# A minibinder on the strand edge and helices of an Hsp20 protein

The surface covered by the binder had two parts: the edge of a β-sheet, and a helical stretch rich in leucine and phenylalanine near the N terminus. Both belonged to the target, an Hsp20/alpha crystallin family protein from Nitrospirota. The 73-residue minibinder met them with one strand and two helices. All structures and binding effects here were computed, and none has been tested by experiment.

Target sequence: MESALSRLRRLQHELNDLFRRTFGPDPFGVDFDTERWERWMPPADLYRQGDEWIARIDLPEVNPEEVTLSIIDNHLVIQGERKPPGEYKIDEALLQECSYGPFERVITLPSPPPEDRLRTHYHQGVLYVTLPAPEAGGKRIDIQSDEPSDRRSRAA

Starting binder: QFRIFFFKNKKPYRLFQRQQRLFRKIERYILRKMRKAKKMKNGKRKKAFKHYTSIFKKLKKLLRSFYRIFSKQ

Co-folded model of the target and the binder:
Amino acid sequence: MESALSRLRRLQHELNDLFRRTFGPDPFGVDFDTERWERWMPPADLYRQGDEWIARIDLPEVNPEEVTLSIIDNHLVIQGERKPPGEYKIDEALLQECSYGPFERVITLPSPPPEDRLRTHYHQGVLYVTLPAPEAGGKRIDIQSDEPSDRRSRAA
Amino acid sequence: QFRIFFFKNKKPYRLFQRQQRLFRKIERYILRKMRKAKKMKNGKRKKAFKHYTSIFKKLKKLLRSFYRIFSKQ
């Protein structure tokens, strides 16, 4: 059966066509402003609560349906866009510190999360991602196995 | 509500990410074109808006196919 990679490569041709139709010559002369494509990085915490790891990401004013979470190995990648308030015309800004536009945040997890145990919840502008914590390893102590000199003192 | 995707291999992950970013760029741009077309002062307004709306519909159809590659039905 066709792999996901093969299906994505086939889709690339249609996406290229859509790109050309979008960014090619404008037959109607609609003004075309260059947008900045810089991605901002939402603040986040990762902490343990009981038997769970909780990632808490500050994402005010986003539509959850327009946010994607991708997991590869032990990395959680949160991507989406925070749109500026559309109903207010801003004629002049004397201070602009809020982050708007596309965002991307990568959070390194202690271990790869199981596919069926990741839960999400969005409340008051905060995305919560809940994952099972691995059981405490019985012995630690294959510790020497492996890791660069790491800061295990935080694990206490 | 959130779209969640699990990847076992980096090659499909990287291509998926690149394509998703491009989909988002196209969407932002087309919505901006549609908004500006609605504000045009000349007789081209209706045709311009219809043109970009057609492209937007094609974008959304393709985007559904894109996410379906990794989604359960």

Each trial edited the running best and was compared with it. Edited residues always belong to the binder, and the residues they touch belong to the target.

## The binder's helices against the target's helices and sheet

Trial 1 made F16H + K25R in the first helix, where Phe16 grazed the target's Leu8 and Ser70, and Lys25 grazed Trp37. The result was a large predicted loss. The model could not place the binder reliably, so no new contacts could be read, and the starting design remained the running best.

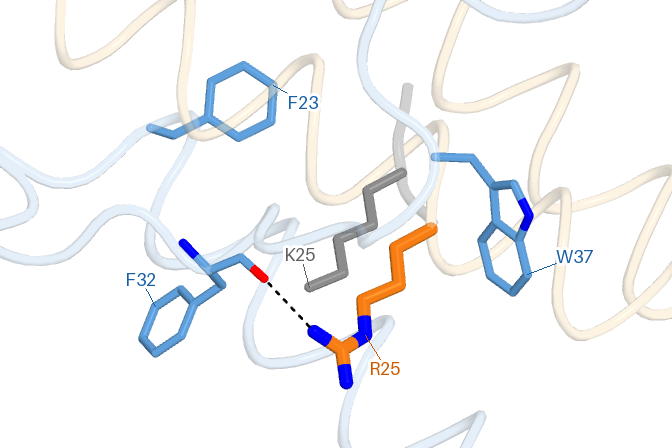
K25R near target Phe23, Phe32 and Trp37, with the old side chain gray, the new one orange and target residues blue. These views use one predicted model apiece and draw its polar contacts as dashes; some don't hold up in repeat predictions, and the text doesn't count them.

Trial 2 combined N9D + I30L + F66L. Loop residue Asn9 lay lightly against target Ile72, Ile30 in the first helix rested on Thr22, and Phe66 in the second covered Leu8 and Leu11. Computed binding went up, and all three edits were carried forward. Asp9 and Leu30 kept their partners, while Leu66 touched only Leu11. Binder Arg32 and Lys33 gained hydrogen bonds to the target backbone at Asp33 and Thr22. The helices may have settled more favorably, but no single edit could be credited.

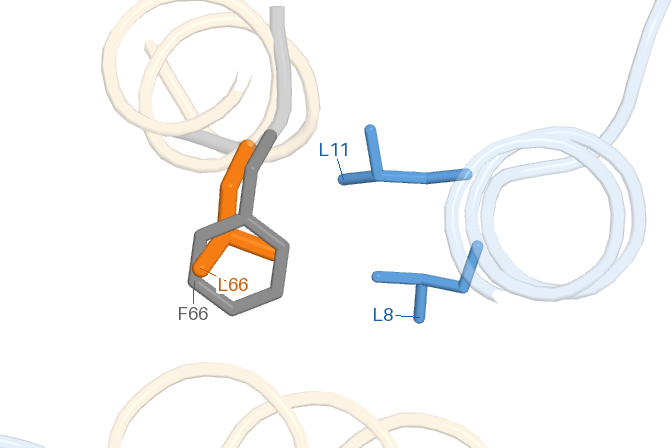
F66L with target Leu8 and Leu11.

Trial 3 tested F16Y + L22F in the first helix. Phe16 skimmed target Leu8 and Ser70, and Leu22 sat against Leu15 and Phe19. Predicted affinity fell, and the pair was dropped. Tyr16 remained peripheral, while Phe22 kept Leu15 but lost Phe19. A rigid ring may fit this hydrophobic patch less well than a branched leucine.

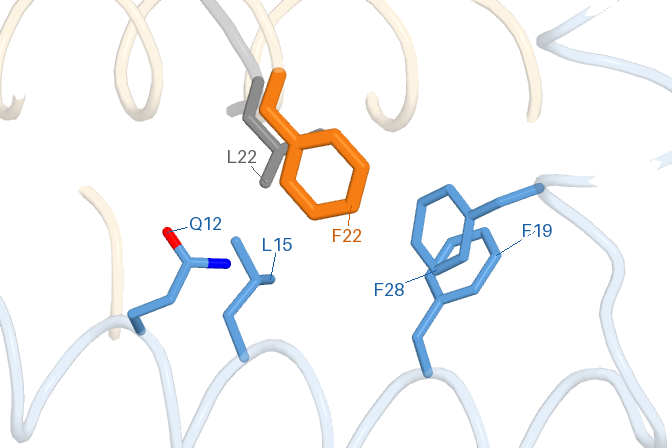
L22F with target Gln12, Leu15, Phe19 and Phe28.

Trial 4 made Q17L + L59N, one edit in each helix. Gln17 hydrogen-bonded to Ser70 and Gln79 on the target's sheet, and Leu59 leaned on Leu18. The pair was predicted to strengthen binding and entered the running best. Leu17 packed against Gln79, Asn59 still reached Leu18, and binder Phe23 regained a contact with target Leu11. Exposed hydrogen bonds compete with water, so trading them for packing may have cost little, though the edits were not separated.

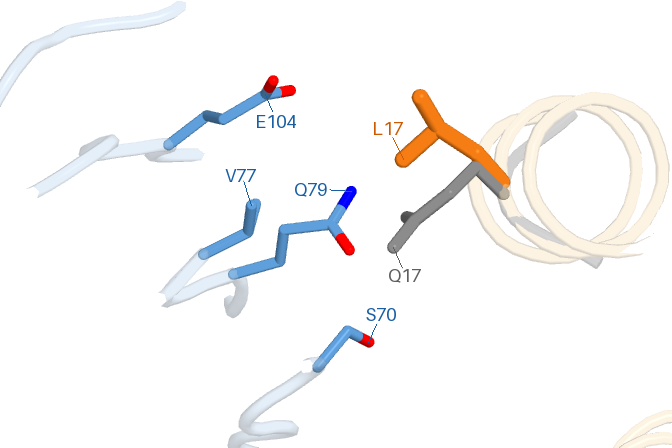
Q17L with target Ser70, Val77, Gln79 and Glu104.

Trial 5 placed P12V + R14E near the start of the first helix. Pro12 touched target Leu5, and Arg14 had no lasting partner. Computed binding was essentially unchanged, and neither edit was kept. Valine preserved the Leu5 contact and Glu14 stayed unengaged, which probably explained why even a charge reversal mattered so little.

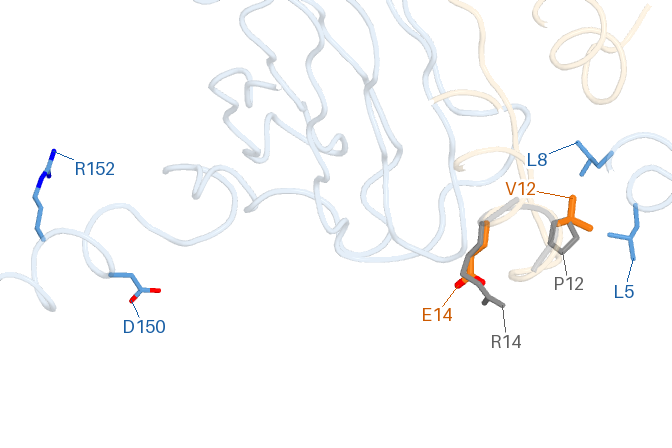
P12V + R14E with target Leu5, Leu8, Asp150 and Arg152.

Trial 6 introduced Q19L + Y29L in the same helix. Gln19 hydrogen-bonded to target Gln12 and the backbone of Leu8, and also lay against Leu15. Tyr29 spanned Thr22, Phe23 and Phe32. A predicted loss left the running best as it was. Leu19 touched Leu8 and Gln12 but could form neither hydrogen bond, and Leu29 exchanged Thr22 and Phe32 for Phe19. Losing either the polar anchor or the broad aromatic face could have been responsible.

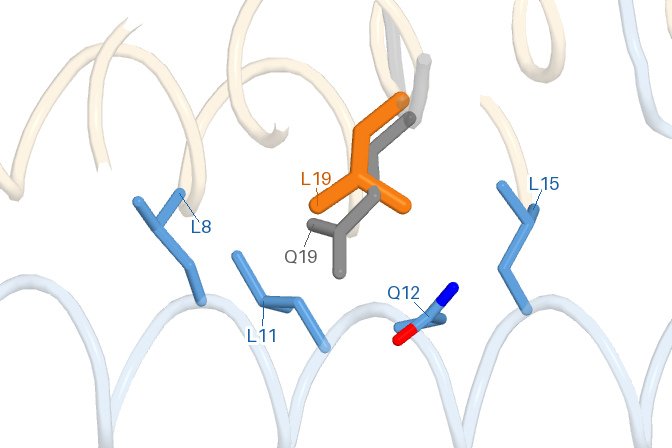
Q19L with target Leu8, Leu11, Gln12 and Leu15.

Trial 7 joined R35V + M40D + N59Y. Arg35, late in the first helix, lay on target Tyr88. Met40 in the following loop brushed Phe28 and Val30, and Asn59 met Leu18. Predicted affinity fell sharply, and the set was discarded. Val35 hardly reached Tyr88, Asp40 had no stable partner, and Tyr59 kept Leu18. Binder His51 and Tyr52 lost target Pro27 and Val30, suggesting a looser hold on that hydrophobic loop.

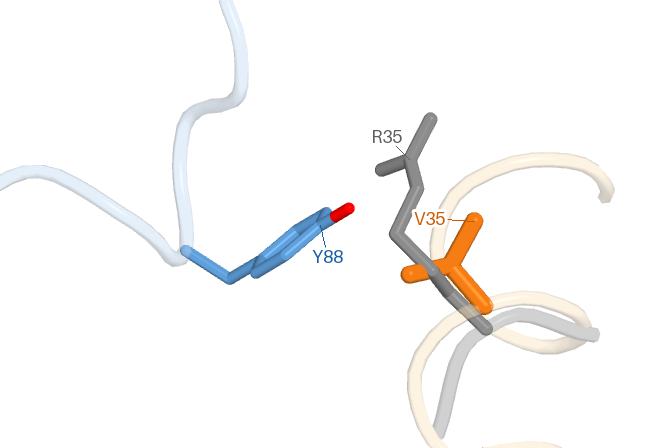
R35V with target Tyr88.

Trial 8 made R14A + L17I + F23N along the first helix. Arg14 was unengaged, Leu17 rested on target Gln79, and Phe23 covered Leu11 and Leu15. Computed binding went far down, so none was retained. Ala14 and Ile17 behaved like their predecessors, but Asn23 only grazed Leu15. Putting a small polar group among the target's leucines was the likeliest cause.

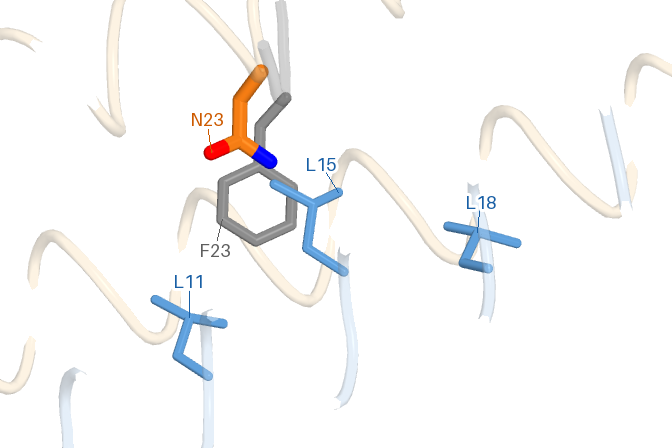
F23N with target Leu11, Leu15 and Leu18.

## The binder's ends and the strand edge

Trial 9 tested Y67F + K72E. Tyr67 in the second helix packed against target Thr68, and Lys72 in the tail formed a salt bridge with Glu115. These edits were predicted to weaken binding and were set aside. Phe67 kept Thr68, while Glu72 paired with Arg7 instead. The new bridge may have been a poor substitute, although the missing tyrosine hydroxyl could also have mattered.

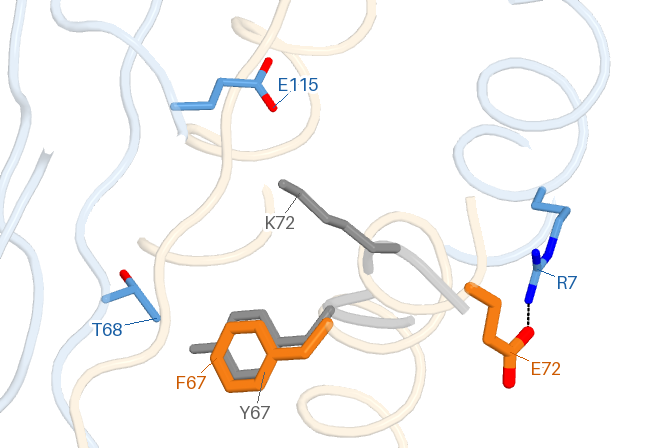
Y67F + K72E with target Arg7, Thr68 and Glu115.

Trial 10 paired F2V + L15M. Phe2, just ahead of the binder's strand, contacted target Pro64, Val67, Leu69, Tyr122 and Leu127. Leu15 in the first helix touched Leu8. Predicted affinity rose, and this became the running best. Val2 sat on Pro64, Val67 and Thr68, and binder Gln1 gained target Glu65. Met15 reached Arg9 as well as Leu8. Valine's liking for extended backbones or methionine's flexible reach may have outweighed the lost aromatic contacts.

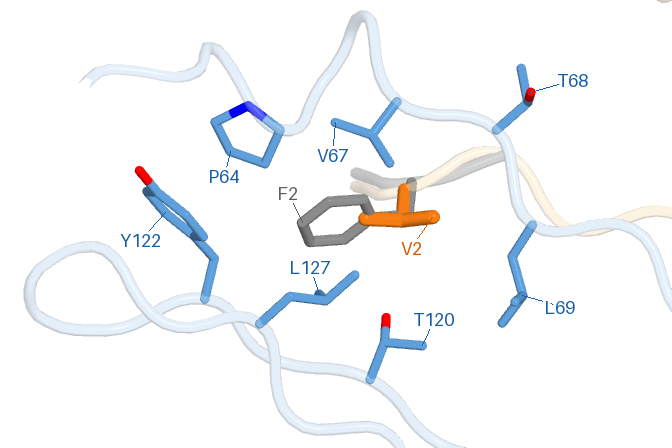
F2V with target Pro64, Val67, Thr68, Leu69, Thr120, Tyr122 and Leu127.

## The target's first helix and the sheet beside it

Trial 11 made P12V + S65K. Pro12 rested on target Leu5, and Ser65 in the second helix just reached Leu11. There was no appreciable change in predicted affinity, and the running best stood. Val12 only brushed Leu5 and Leu8, while Lys65 packed on Leu11 and formed a salt bridge with Glu14. Weaker packing may have offset the bridge, or the exposed charge pair may have been worth little.

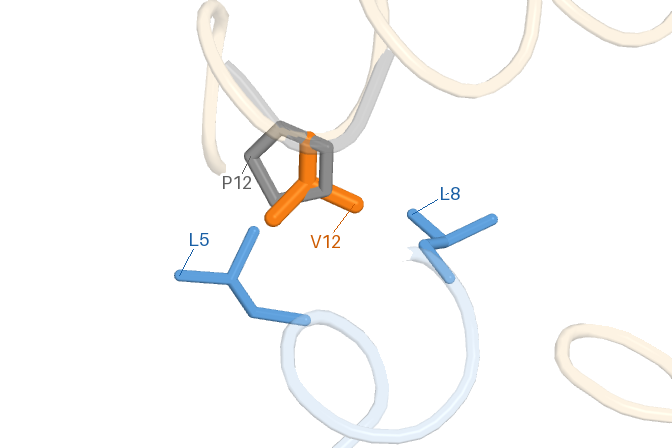
P12V with target Leu5 and Leu8.

Trial 12 combined R3K + L22F. Arg3 in the strand paired through its backbone with target Val67 and Leu69 and lay across Thr68. Leu22 touched Leu15 and Phe19. The predicted loss was large, and both edits were dropped. Lys3 kept the pairing and hydrogen-bonded to the backbone of Glu65, but left Thr68. Phe22 lost target Phe19 as in trial 3, again suggesting a poor fit for the ring, though it was never tested alone.

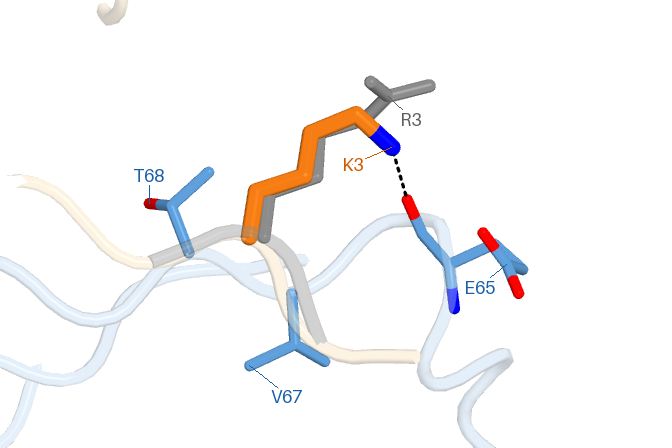
R3K with target Glu65, Val67 and Thr68.

Trial 13 introduced R24M + F56E. Arg24 in the first helix hydrogen-bonded to the backbone of target Glu66 and touched Gly80, while Phe56 in the second had no consistent partner. Computed binding dropped steeply, and the pair was not kept. Met24 packed on Trp37 and Gly80 without the hydrogen bond, and Glu56 stayed unengaged. The missing bond may have mattered, or the new charge may have disturbed the binder's own fold.

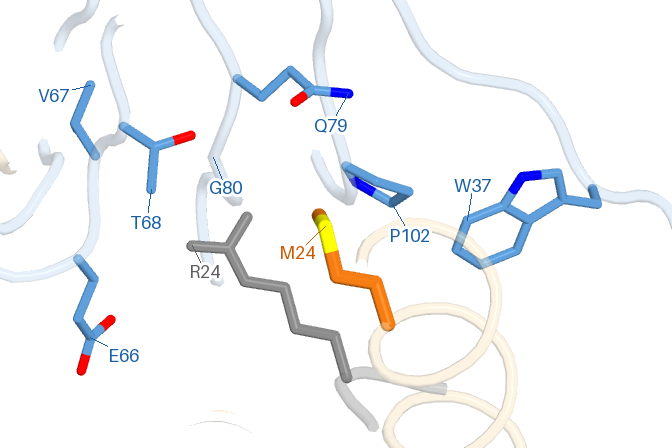
R24M with target Trp37, Glu66, Val67, Thr68, Gln79, Gly80 and Pro102.

Trial 14 tested I4V + R14E. Ile4 in the strand lay against target Leu69 and Leu118, and Arg14 had no regular contact. The edits were predicted to weaken binding greatly and were discarded. Val4 kept both partners, while binder Gln20 lost its hydrogen bond to target Gln79. Since R14E had appeared harmless in trial 5, on an earlier design, suspicion fell on the shorter valine underfilling the groove. The contacts alone did not explain so large an effect.

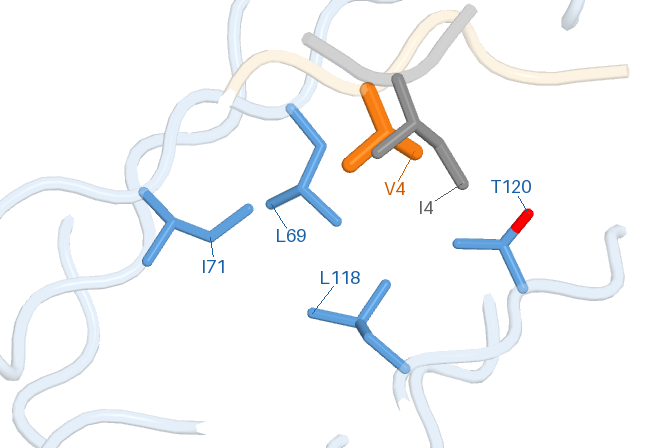
I4V with target Leu69, Ile71, Leu118 and Thr120.

Trial 15 made Q19K + F70I. Gln19 held its hydrogen bonds to target Gln12 and the Leu8 backbone, and Phe70, late in the second helix, covered Ala4 and Leu8. Predicted affinity fell a long way, leaving the running best unchanged. Lys19 still bonded to Gln12 but, like Leu19 earlier, lost the backbone bond and Leu15. Ile70 scarcely reached Leu8. Both changes probably loosened the grip on this target helix.

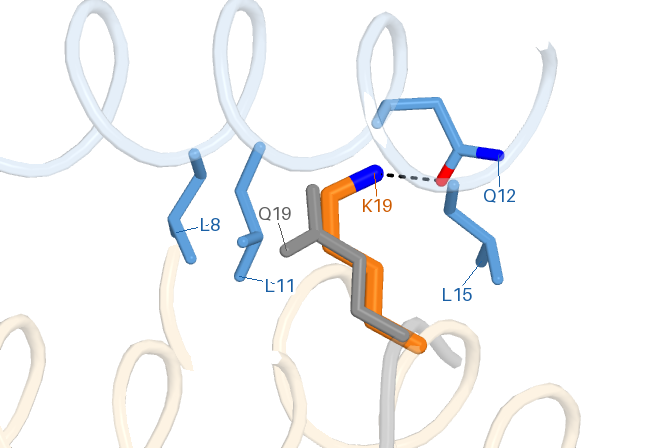
Q19K with target Leu8, Leu11, Gln12 and Leu15.

Trial 16 joined F6A + L66F. Phe6 in the strand contacted target Ile71, Glu115 and Leu118, and Leu66 touched Leu11. A large predicted loss followed, and neither edit was carried forward. Ala6 retained only Glu115, probably leaving a hydrophobic hollow empty. Phe66 recovered Leu8, but this reversal of a trial 2 edit could not be judged separately.

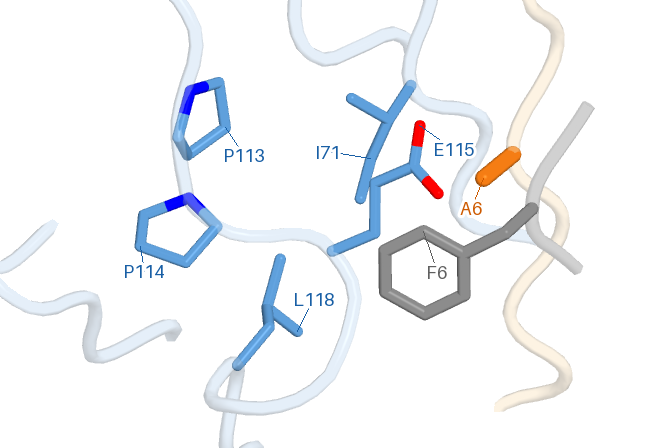
F6A with target Ile71, Pro113, Pro114, Glu115 and Leu118.

Trial 17 placed H51I + N59M in the second helix. His51 lay against target Pro27 and Phe28, and Asn59 against Leu18. Computed binding went down markedly, and the pair was dropped. Ile51 left the loop and only grazed Thr22, while Met59 moved to Phe19. The helix may have shifted, and extra hydrophobicity did not appear to compensate.

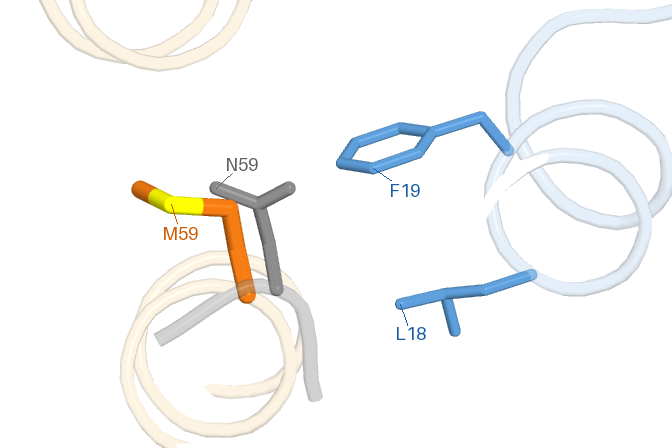
N59M with target Leu18 and Phe19.

## The whole interface

The overall best came from trial 10 and carried F2V + N9D + L15M + Q17L + I30L + L59N + F66L. It was predicted to bind far more strongly than the start, with a confidently modeled interface.

Final binder: QVRIFFFKDKKPYRMFLRQQRLFRKIERYLLRKMRKAKKMKNGKRKKAFKHYTSIFKKNKKLLRSLYRIFSKQ

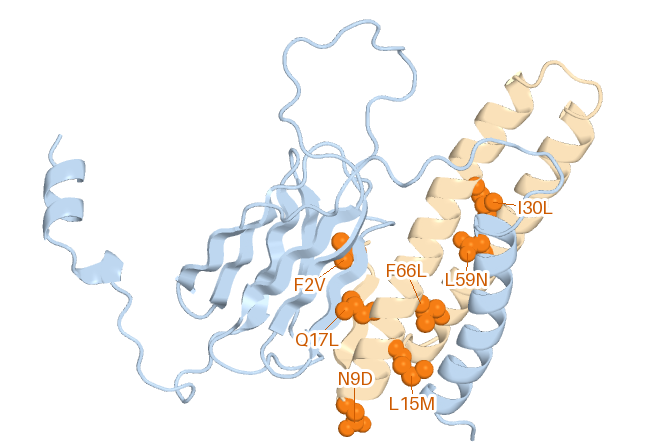
The final complex, with the target pale blue, the binder pale orange and side chains that differ from the start as orange spheres.

Because edits came in groups, preferences at single positions remain inferences. At the sheet edge, the predictions favored a binder strand paired with target Val67, Leu69 and Ile71. Binder Ile4 and Phe6 supplied hydrophobic bulk beside target Leu118, while valine sufficed at binder position 2.

Against the target's helices, the predictions favored binder Leu22 on Leu15 and Phe19, and binder aromatics at 23, 29 and 70, with methionine at 15 and leucine at 66. They also favored keeping particular polar residues: binder Gln19 bonded to target Gln12 and the Leu8 backbone, binder Arg24 to the Glu66 backbone, and binder His51 resting on target Pro27 and Phe28. Binder positions 12 and 14 looked more permissive.

The changes to avoid, by these predictions, were shrinking the binder's hydrophobic anchors at 4, 6, 23 and 70, putting a ring at 22, and giving up its side-chain hydrogen bonds to the target backbone at 19 and 24.